# Reading a nanobody interface, swap by swap

The starting design is a 120-residue nanobody modelled against L-threonylcarbamoyladenylate synthase. Every structure and outcome here is a computed prediction, with no binding experiment behind it.

Target sequence: MSSEGKKMNFQTRLTAKILNLGGVVSMPTDTIQGLTCLPKYEASIQKMVQLKRRSTAKGIILLASDIRLLTAFVQEPNLLVKIQQQPYPTTYLLKANPNVSTLITGEFDTVAVRISDNPLIADLCKKCNSALLSTSANISGKQGANNSLKLNIDFQQQLDYILTPKRDNSQASRIINLHTGERLR

Starting nanobody: QVQLVESGGGLVQAGGSLRLSCAASGFTFSTLPFGWYRQAPGKQRELVAAIMSDGSTKYADFVEGRFTISRGNAKNTVYLQMNSLSVEDTAVYYCATRAIDEGGDLEMYWGQGTQVTVSS

The two are predicted to dock like this:
């Protein structure tokens, strides 16, 4: 195993440990550099929203490597089998279970879910045994960042860990209402 | 793109009724949730009512029983029937929906609003 591979394995294990302790981290995703925390830590979700000055009406996207990590969030989990892997990131809107935090659903009774085969996302989902909450790494209304210096400036050193990409793989996500199958964008 | 245009506001006497309309232009009206919000001068914008794509609704405590949200999918329009209006209902009323922005994150989309003024 190369020294770069050993560093990535250590950084990923550390990221998972921080997430499991309720940390808010910045990491690359299948779209852009994001802020991430685990859905079970309400205080972490609140911190992430506050750092971004994000409106709670918006809700937050759930990233998962496996649809089984999403069943607790969705009122009709059998619809998750209809999610199709796409060559680019795709976000689905599904009716939320009533017990899902309003920090996740926002003002509407839906969760936004995205399935990803990105290796970092898959490894963290496995190590955390959880879907990941994800939002863009920017203050609301401002340009996002993808390096440690700018991220620490933007968030005033309040992130619990920063993992930056070696390669930028940015794409806009598509929205499909899974109930109807219609593309929303 | 989603575009939301509210109409139906105006001046009404207390105890009266108004019906607000929100015309949505864009692809997939039938699959989007919609909400009516209001903002009185000097106050924060607050949810009044929401309607999901399956027709289910929710209402703020202060308006339950007096207002009815509905959707006409054939006309791509969301409605708010407002009955038994009082002076406290005076506000700008906004239609809203939620979609993914260009950065792949969730964002709220708003119309420009319609004024409702209730005189005593």
């Amino acid at each position: 195993m190369s020294s770069e591979g050993k560093k990535m394995n250590f950084q990923t294990r550390l990221t998972a440990k921080i997430l499991n302790l309720g940390g808010v981290v910045s990491m690359p995703t299948d779209t852009i550099q994001g802020l991430t925390c685990l859905p079970k830590y309400e205080a972490s979700i609140q911190k992430m929203v506050q750092l971004k000055r994000r409106s709670t009406a918006k809700g937050i996207i759930l990233l998962a490597s496996d649809i089984r990590l999403l069943t607790a969030f969705v009122q009709e989990p059998n619809l998750l089998v209809k999610i199709q892997q796409q060559p680019y990131p795709t976000t689905y809107l599904l009716k939320a279970n009533p017990n899902v935090s309003t920090l996740i659903t926002g003002e509407f009774d839906t969760v936004a879910v995205r399935i990803s085969d990105n290796p970092l996302i898959a490894d963290l989902c496995k190590k955390c045994n959880s879907a990941l909450l994800s939002t863009s790494a920017n203050i609301s209304g401002k340009q996002g960042a993808n390096n440690s210096l700018k991220l620490n400036i933007d968030f005033q050193q309040q992130l619990d860990y920063i993992l930056t990409p070696k390669r930028d793989n940015s794409q806009a996500s598509r929205i499909i209402n899974l109930h109807t199958g219609e593309r929303l964008r | 793109q989603v575009q939301l245009v509210e109409s139906g506001g105006g001046l009404v006497q207390a105890g009266g009724s108004l019906r607000l309309s929100c015309a949505a232009s864009g692809f997939t009206f039938s699959t989007l949730p919609f909400g009516w919000y209001r903002q009185a001068p000097g106050k924060q914008r607050e949810l009044v009512a929401a309607i999901m794509s399956d027709g289910s609704t929710k209402y703020a405590d202060f308006v339950e029983g007096r207002f009815t949200i509905s959707r006409g999918n054939a006309k791509n329009t969301v409605y708010l029937q407002m009955n038994s209006l009082s002076v406290e209902d005076t506000a700008v009323y906004y239609c809203a929906t939620r979609a993914i922005d260009e950065g792949g994150d969730l964002e709220m989309y708003w119309g420009q609003g319609t004024q409702v003024t209730v005189s005593s």

Residues are numbered sequentially along each chain, not by an antibody scheme. Of the binder's three recognition loops, CDR3 reaches the most target surface. Its Arg98 hydrogen-bonds to the target backbone, Asp105 pairs with target Arg54, and Ile100 and Leu106 settle around target Ile61. Pro33 in CDR1 and Met52 in CDR2 lean on target Phe108, while framework residues Tyr37 and Leu47 meet target Glu107.

## Asp54Ile + Glu107Pro

Does the binder attach better after Asp54Ile + Glu107Pro?

Prediction: No, it is expected to attach far less well.

Binder Asp54 in CDR2 and Glu107 in CDR3 form salt bridges with target Lys95 and Lys58, respectively. The swaps remove both charges, and proline may also distort CDR3. The variant cannot be placed reliably on the target, so the starting design stays.

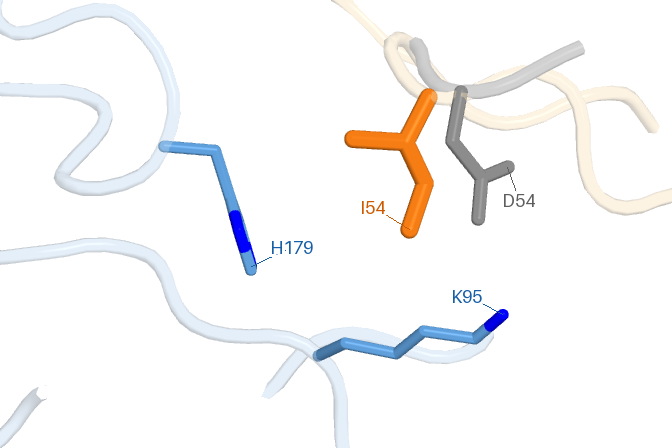
Asp54Ile is shown near target Lys95 and His179, with the old side chain gray, the new one orange and target residues blue. These views use one predicted model apiece and draw its polar contacts as dashes; the text counts only contacts that most of the models share.

## Asp54Gln

Is Asp54Gln tolerated without loss of affinity?

Prediction: Yes, with predicted affinity about unchanged.

Neutral glutamine gives up the salt bridge to target Lys95 and finds no lasting partner, which suggests that this bridge is dispensable. Asp54 is retained.

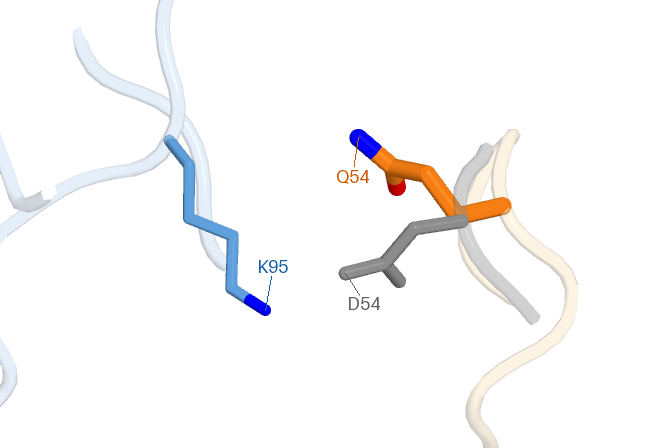
Asp54Gln is shown beside target Lys95.

## Thr31Ile

Should we expect Thr31Ile to boost binding?

Prediction: Yes, a boost is likely.

In CDR1, threonine rests against target Glu182, whereas the larger, nonpolar isoleucine lies against target His179 and Thr180. The contacts alone do not establish why this move helps. The variant becomes the best design so far.

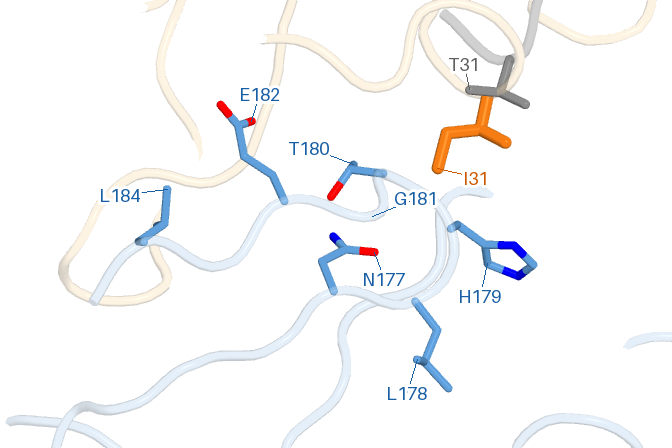
Thr31Ile is shown with target residues including His179, Thr180 and Glu182.

## Gly103Val

If the best design so far acquires Gly103Val, which way does binding move?

Prediction: Probably nowhere; it stays about flat.

Gly103 in CDR3 only grazes target Thr31 and Ile32. Valine makes a fuller nonpolar contact with Ile32, apparently for no net benefit, and is not kept.

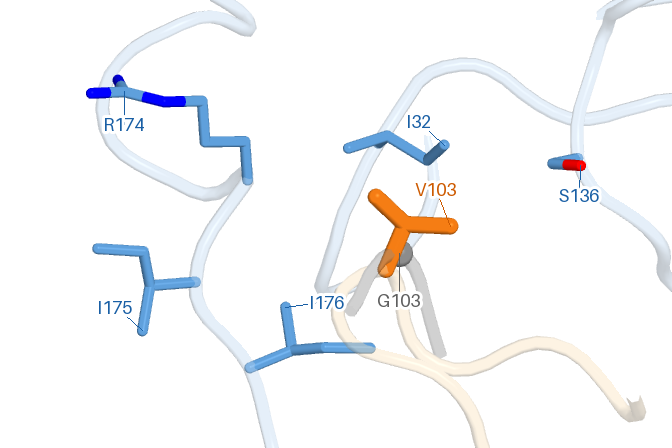
Gly103Val is shown with target residues including Ile32, Ser136 and Ile176.

## Ile31Ser

Does Ile31Ser sacrifice binding strength?

Prediction: No, modelled strength is roughly preserved.

Small, polar serine loses the contacts with target His179 and Thr180 and makes no consistent new ones. Isoleucine's packing is therefore a doubtful explanation for the earlier gain. Ile31 stays in the design.

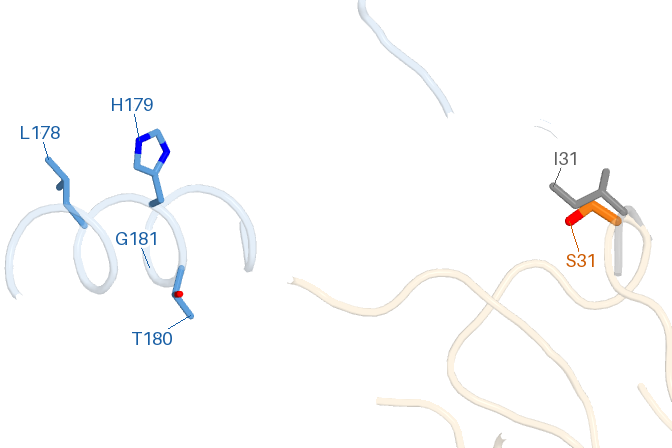
Ile31Ser is shown beside target Leu178, His179, Thr180 and Gly181.

## Lys58Leu

Does the binder hold the target better after Lys58Leu?

Prediction: No, it is expected to hold less well.

In the best design so far, Lys58 in CDR2 hydrogen-bonds to the backbone of target Glu107 and forms a salt bridge with target Asp109. Leucine can do neither and merely brushes that glutamate. Binder Ser56 gains a hydrogen bond to Asp109, but this seems too little to compensate, and the swap is dropped.

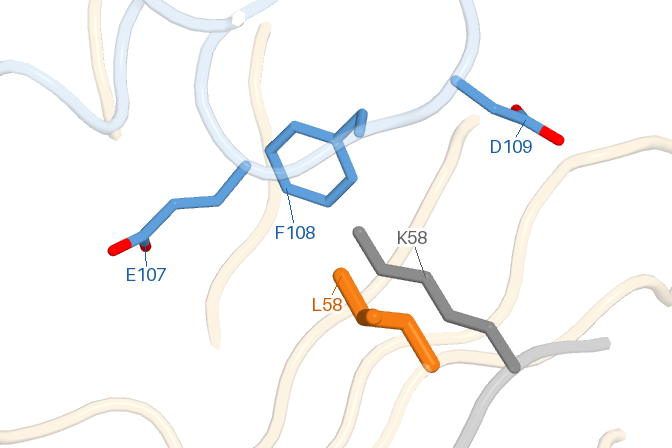
Lys58Leu is shown beside target Glu107, Phe108 and Asp109.

## Arg98Ser + Glu107Asp

Is Arg98Ser + Glu107Asp tolerated without loss of affinity?

Prediction: Yes, and computed affinity even improves.

Binder Arg98 hydrogen-bonds to target Thr110 and the backbone of target Lys58 and Thr105, and lies against Phe108. Serine trades all this for a contact with target Leu93. The shorter binder Asp107 keeps the salt bridge to target Lys58 and also nestles against it.

The pose shifts: binder Pro33 reaches target Thr110 and binder Ser53 hydrogen-bonds to target Asp109, while binder Lys58 loses its salt bridge. Neither swap can be credited alone, and both are carried forward.

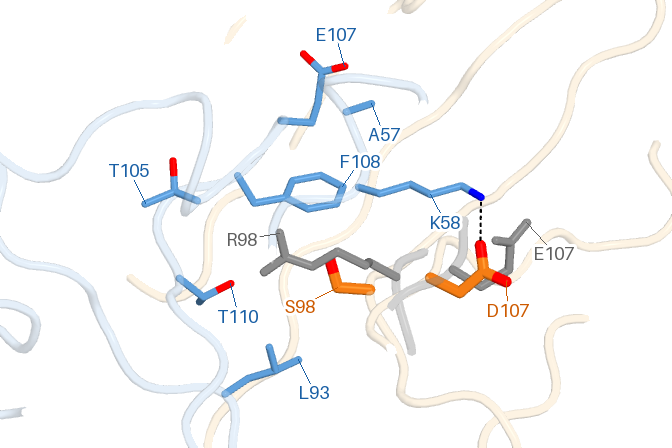
Arg98Ser + Glu107Asp is shown with target residues including Lys58, Leu93, Thr105 and Thr110.

## Pro33Glu + Asp101Ser

Should we expect Pro33Glu + Asp101Ser to strengthen binding?

Prediction: No, expect a steep decline.

Glu33 keeps proline's contacts with target Phe108 and Thr110 and adds a hydrogen bond to the latter. CDR3 position 101 has no stable partner just before or after the swap. The binder shifts, however, and its Ser53 and Asp54 let go of target Asp109 and Lys95. Those losses may outweigh the new bond, and the pair is discarded.

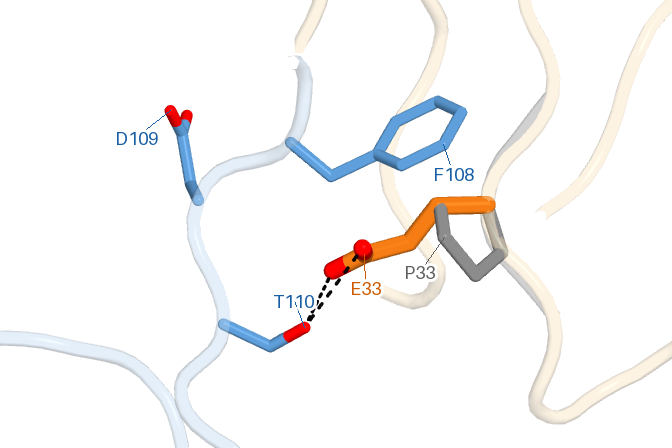
Pro33Glu is shown near target Phe108, Asp109 and Thr110, with the old binder laid onto the new pose.

## Pro33Glu + Ser98Arg

Suppose the best design so far takes on Pro33Glu + Ser98Arg: where does binding go?

Prediction: Upward, most likely.

Glu33 lies against target Leu93 and Phe108 and hydrogen-bonds to Thr110, which proline's side chain cannot do. The restored Arg98 again touches Phe108 and bonds to the backbone of target Lys58, Thr105 and Thr110. The pose shifts, moving binder Ser53 from target Asp109 to Thr180.

Glu33 appears in both this variant and the previous one, so its value may depend on its company, perhaps on the positive Arg98 sharing the same patch. Both swaps are kept.

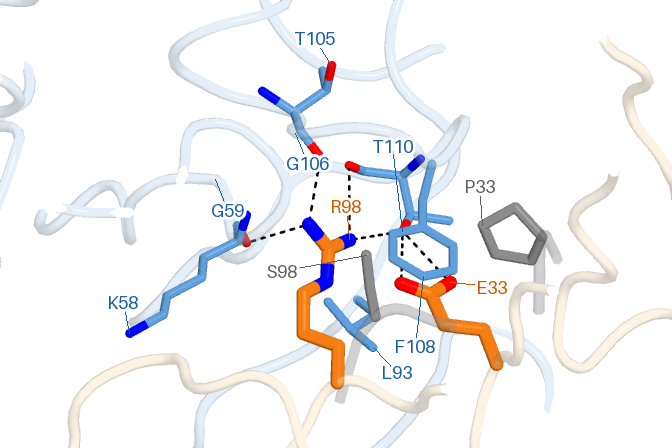
Pro33Glu + Ser98Arg is shown with target residues including Lys58, Leu93, Phe108 and Thr110.

## Lys58Ala + Asp107Glu

Does Lys58Ala + Asp107Glu cost binding strength?

Prediction: Yes, a great deal of modelled strength is lost.

Binder position 107 pairs with target Lys58 whichever acid it carries. Alanine at binder position 58, though, loses the links to target Glu107 and Asp109. That makes it the likelier cause, in line with Lys58Leu, although the longer acid may contribute. Neither swap is kept.

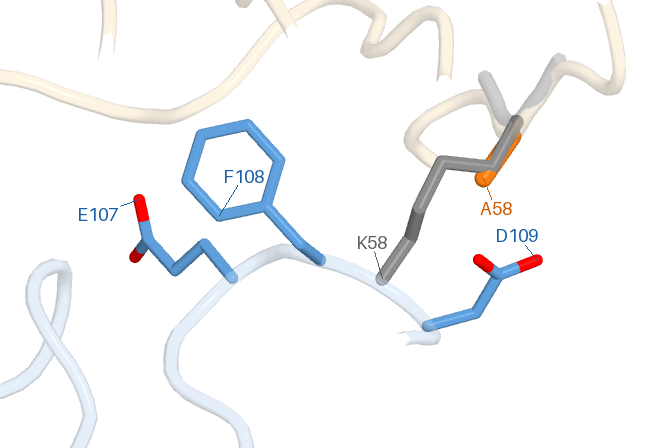
Lys58Ala is shown beside target Glu107, Phe108 and Asp109.

## Glu102Arg

Does the binder attach better with Glu102Arg?

Prediction: No, it is expected to attach about as before.

Glu102 in CDR3 has no regular target partner, and arginine only skims target Ile176. Charge probably matters little at a position so loosely involved. Glu102 stays.

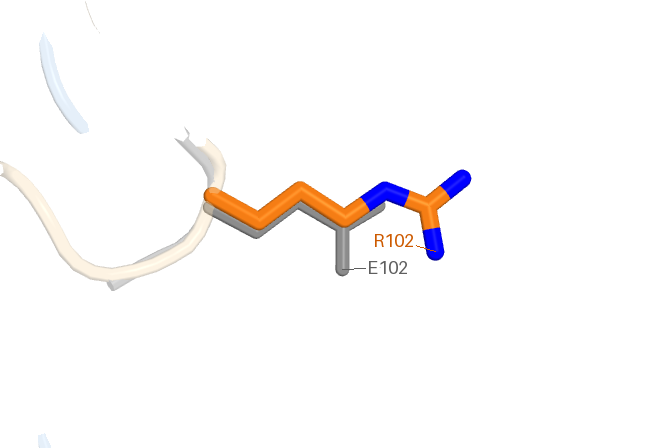
Glu102Arg is shown with no target residue close enough to draw.

## Arg98Tyr + Ile100Ser

Can the binder take Arg98Tyr + Ile100Ser without losing affinity?

Prediction: No, computed affinity falls sharply.

Tyrosine cannot reproduce arginine's fan of hydrogen bonds to the target backbone. Serine lacks the nonpolar bulk that Ile100 sets against target Thr91, Ile176 and Leu178. Either loss could matter, but no trustworthy pose emerges to inspect, and the variant is set aside.

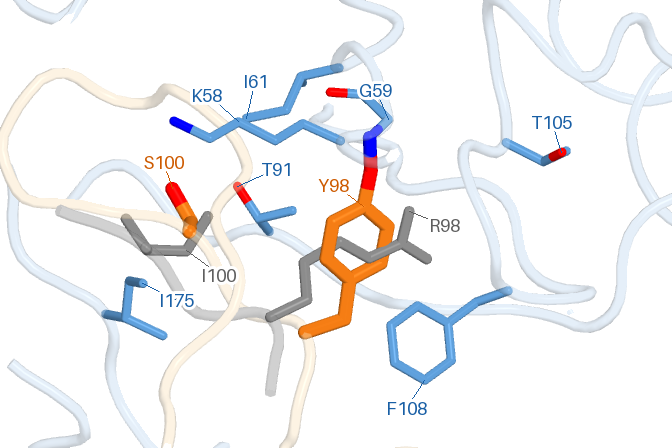
Arg98Tyr + Ile100Ser is shown with target residues including Lys58, Thr91, Thr105 and Phe108.

## Glu33Lys + Met52Ser

Is Glu33Lys + Met52Ser likely to boost binding?

Prediction: No, expect a large decline.

Binder Glu33 and Met52 both rest on target Phe108. Lysine reverses the charge in a patch shared with binder Arg98, while serine removes most of methionine's packing surface. Repulsion and lost packing are plausible causes, though the variant's placement is too uncertain to tell. Both swaps are dropped.

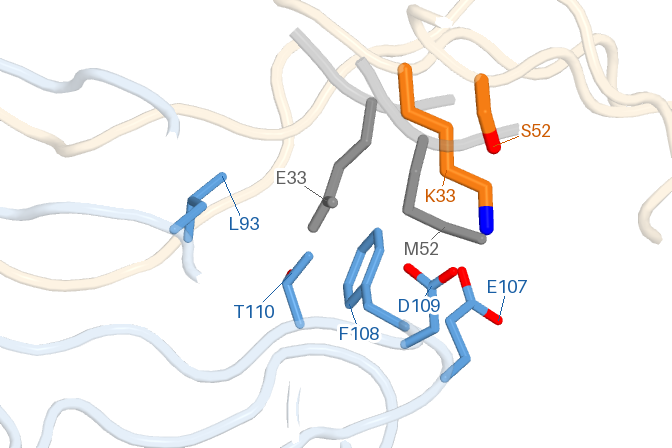
Glu33Lys + Met52Ser is shown with target residues including Leu93, Phe108, Asp109 and Thr110.

## Gly104Gln + Asp105Asn

Which way would binding move with Gly104Gln + Asp105Asn?

Prediction: Far downward, most likely.

In CDR3, Gly104's backbone hydrogen bond to target Arg114 gives way to a glutamine contact with target Thr31. Neutral Asn105 still bonds to the backbone of target Ser136, but loses the salt bridge to target Arg54 and the side-chain bonds to Thr135 and Ser136. This polar site seems to suit an acid, though losing glycine's flexibility may also hurt. The pair is not kept.

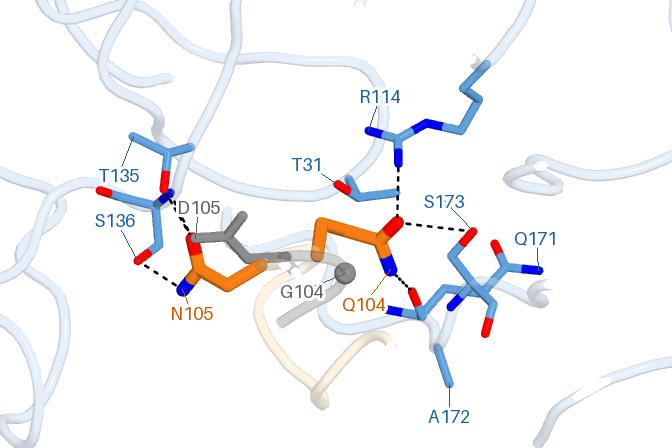
Gly104Gln + Asp105Asn is shown with target residues including Thr31, Arg114, Thr135 and Ser136.

## Phe34Gly + Leu106Lys

Does Phe34Gly + Leu106Lys sacrifice binding strength?

Prediction: Yes, predicted strength drops heavily.

Leu106 in CDR3 nests among target Gly59, Ile60, Ile61 and Ala112, a nonpolar setting that probably resists lysine's charge. Phe34 in CDR1 hardly reaches target Phe108, but removing its ring could unsettle the nanobody's own fold. No dependable pose is found, and neither swap goes forward.

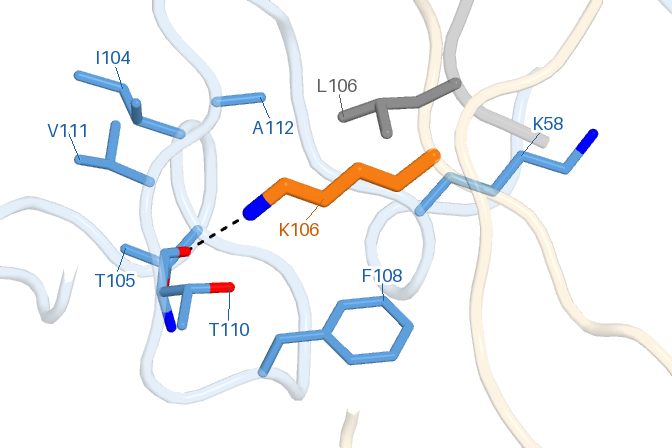
Leu106Lys is shown with target residues including Lys58, Phe108 and Ala112.

## Arg98Tyr

Does the binder attach better after Arg98Tyr alone?

Prediction: No, it is expected to attach far less well.

Arginine's hydrogen bonds to target Lys58, Thr105 and Thr110 disappear. The binder adopts a different pose, with tyrosine against target Leu93, Phe108 and Ile175. Since the earlier Ser98 variant does well without those bonds, ring bulk or leaving binder Glu33 without a positive neighbor may be part of the problem. Arg98 stays.

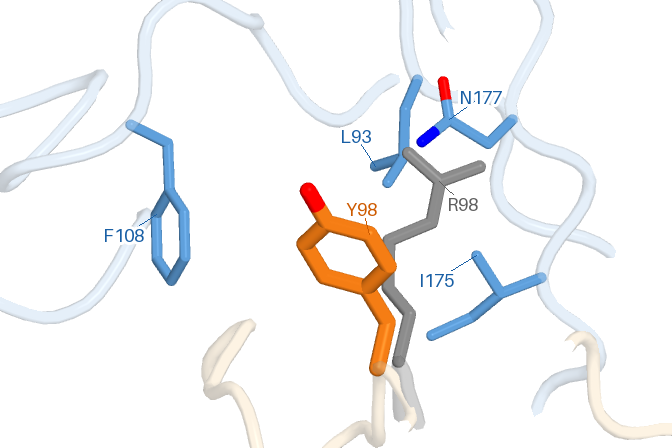
Arg98Tyr is shown near target Leu93, Phe108, Ile175 and Asn177, with the old binder laid onto the new pose.

## Lys58Tyr

Is Lys58Tyr tolerated with affinity intact?

Prediction: No, much of the predicted affinity is lost.

Tyrosine replaces neither of lysine's links to target Glu107 and Asp109. Binder Ala50, Ser53 and Ser56 also lose contacts, suggesting that the disturbance spreads along CDR2. The binder keeps its lysine.

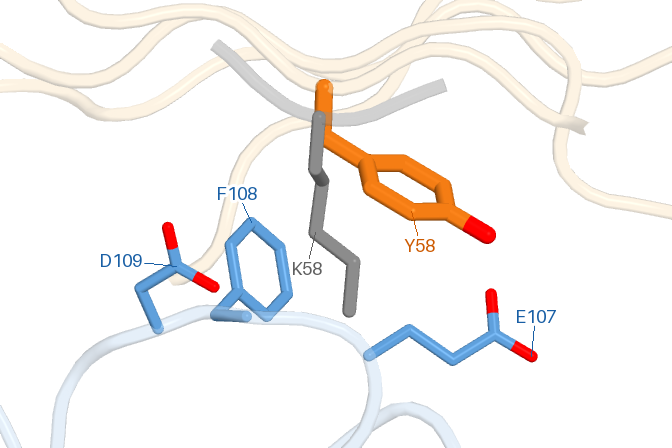
Lys58Tyr is shown beside target Glu107, Phe108 and Asp109.

## Lys58Arg + Asp105Thr

Should we expect a boost from Lys58Arg + Asp105Thr?

Prediction: No, expect a severe decline.

Arginine preserves the salt bridge to target Asp109 but not the bond to the backbone of target Glu107. Threonine still touches target Thr135 and Ser136, yet loses aspartate's hydrogen bonds and its bridge to target Arg54. Binder position 105 gives up more, but the two effects cannot be separated. The variant is discarded.

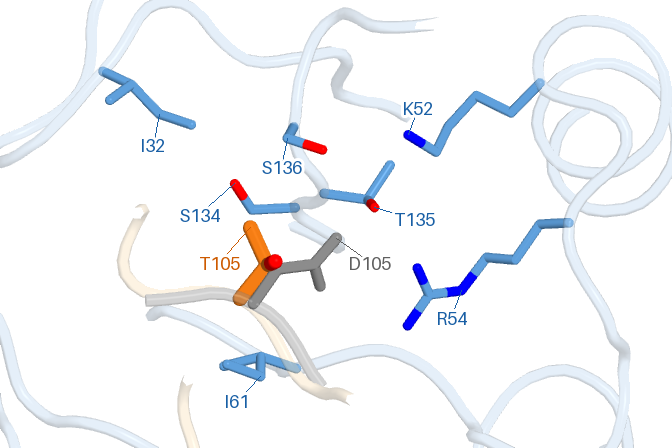
Asp105Thr is shown with target residues including Arg54, Thr135 and Ser136.

## The final design: Thr31Ile + Pro33Glu + Glu107Asp

The best design overall carries these three swaps, with binder position 98 back at its original arginine. It is predicted to bind far better than the start, and its interface is modelled with confidence.

Final nanobody: QVQLVESGGGLVQAGGSLRLSCAASGFTFSILEFGWYRQAPGKQRELVAAIMSDGSTKYADFVEGRFTISRGNAKNTVYLQMNSLSVEDTAVYYCATRAIDEGGDLDMYWGQGTQVTVSS

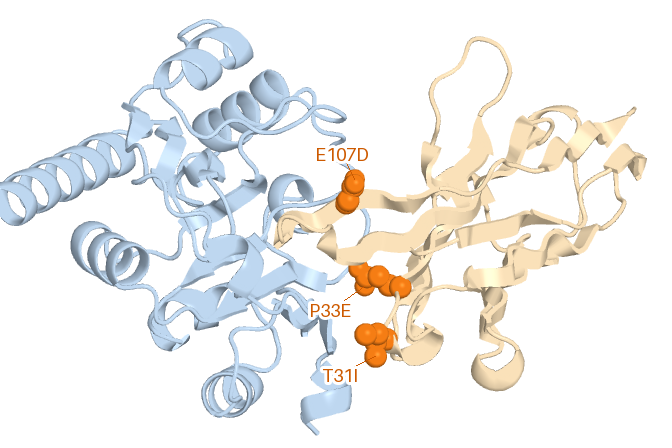
The whole final complex is shown with the target pale blue, the binder pale orange and the side chains from Thr31Ile + Pro33Glu + Glu107Asp as orange spheres.

## What this target wants from a binder

The predictions favor a CDR3 that combines polar anchors with nonpolar packing. Binder Asp105 supplies an acid for target Arg54, Thr135 and Ser136, with flexible Gly104 beside it, and binder Asp107 pairs with target Lys58. Ile100 and Leu106 cover largely nonpolar surfaces. The evidence for all five comes from contacts and paired swaps, so their individual shares are uncertain.

Around the target loop from Glu107 to Asp109, the models favor lysine at binder position 58, where leucine and tyrosine each lower predicted binding. They also favor Glu33 together with Arg98, and Met52 against target Phe108. Serine at 98 is workable in a design with Pro33 and Asp107.

Binder positions 54, 102 and 103 look more forgiving, and position 31 accepts isoleucine or serine. The predictions argue against tyrosine at 98 and, less directly, against proline at 107, lysine at 33 or 106, glycine at 34, a neutral residue at 105, or trimming Met52 or Ile100 to serine.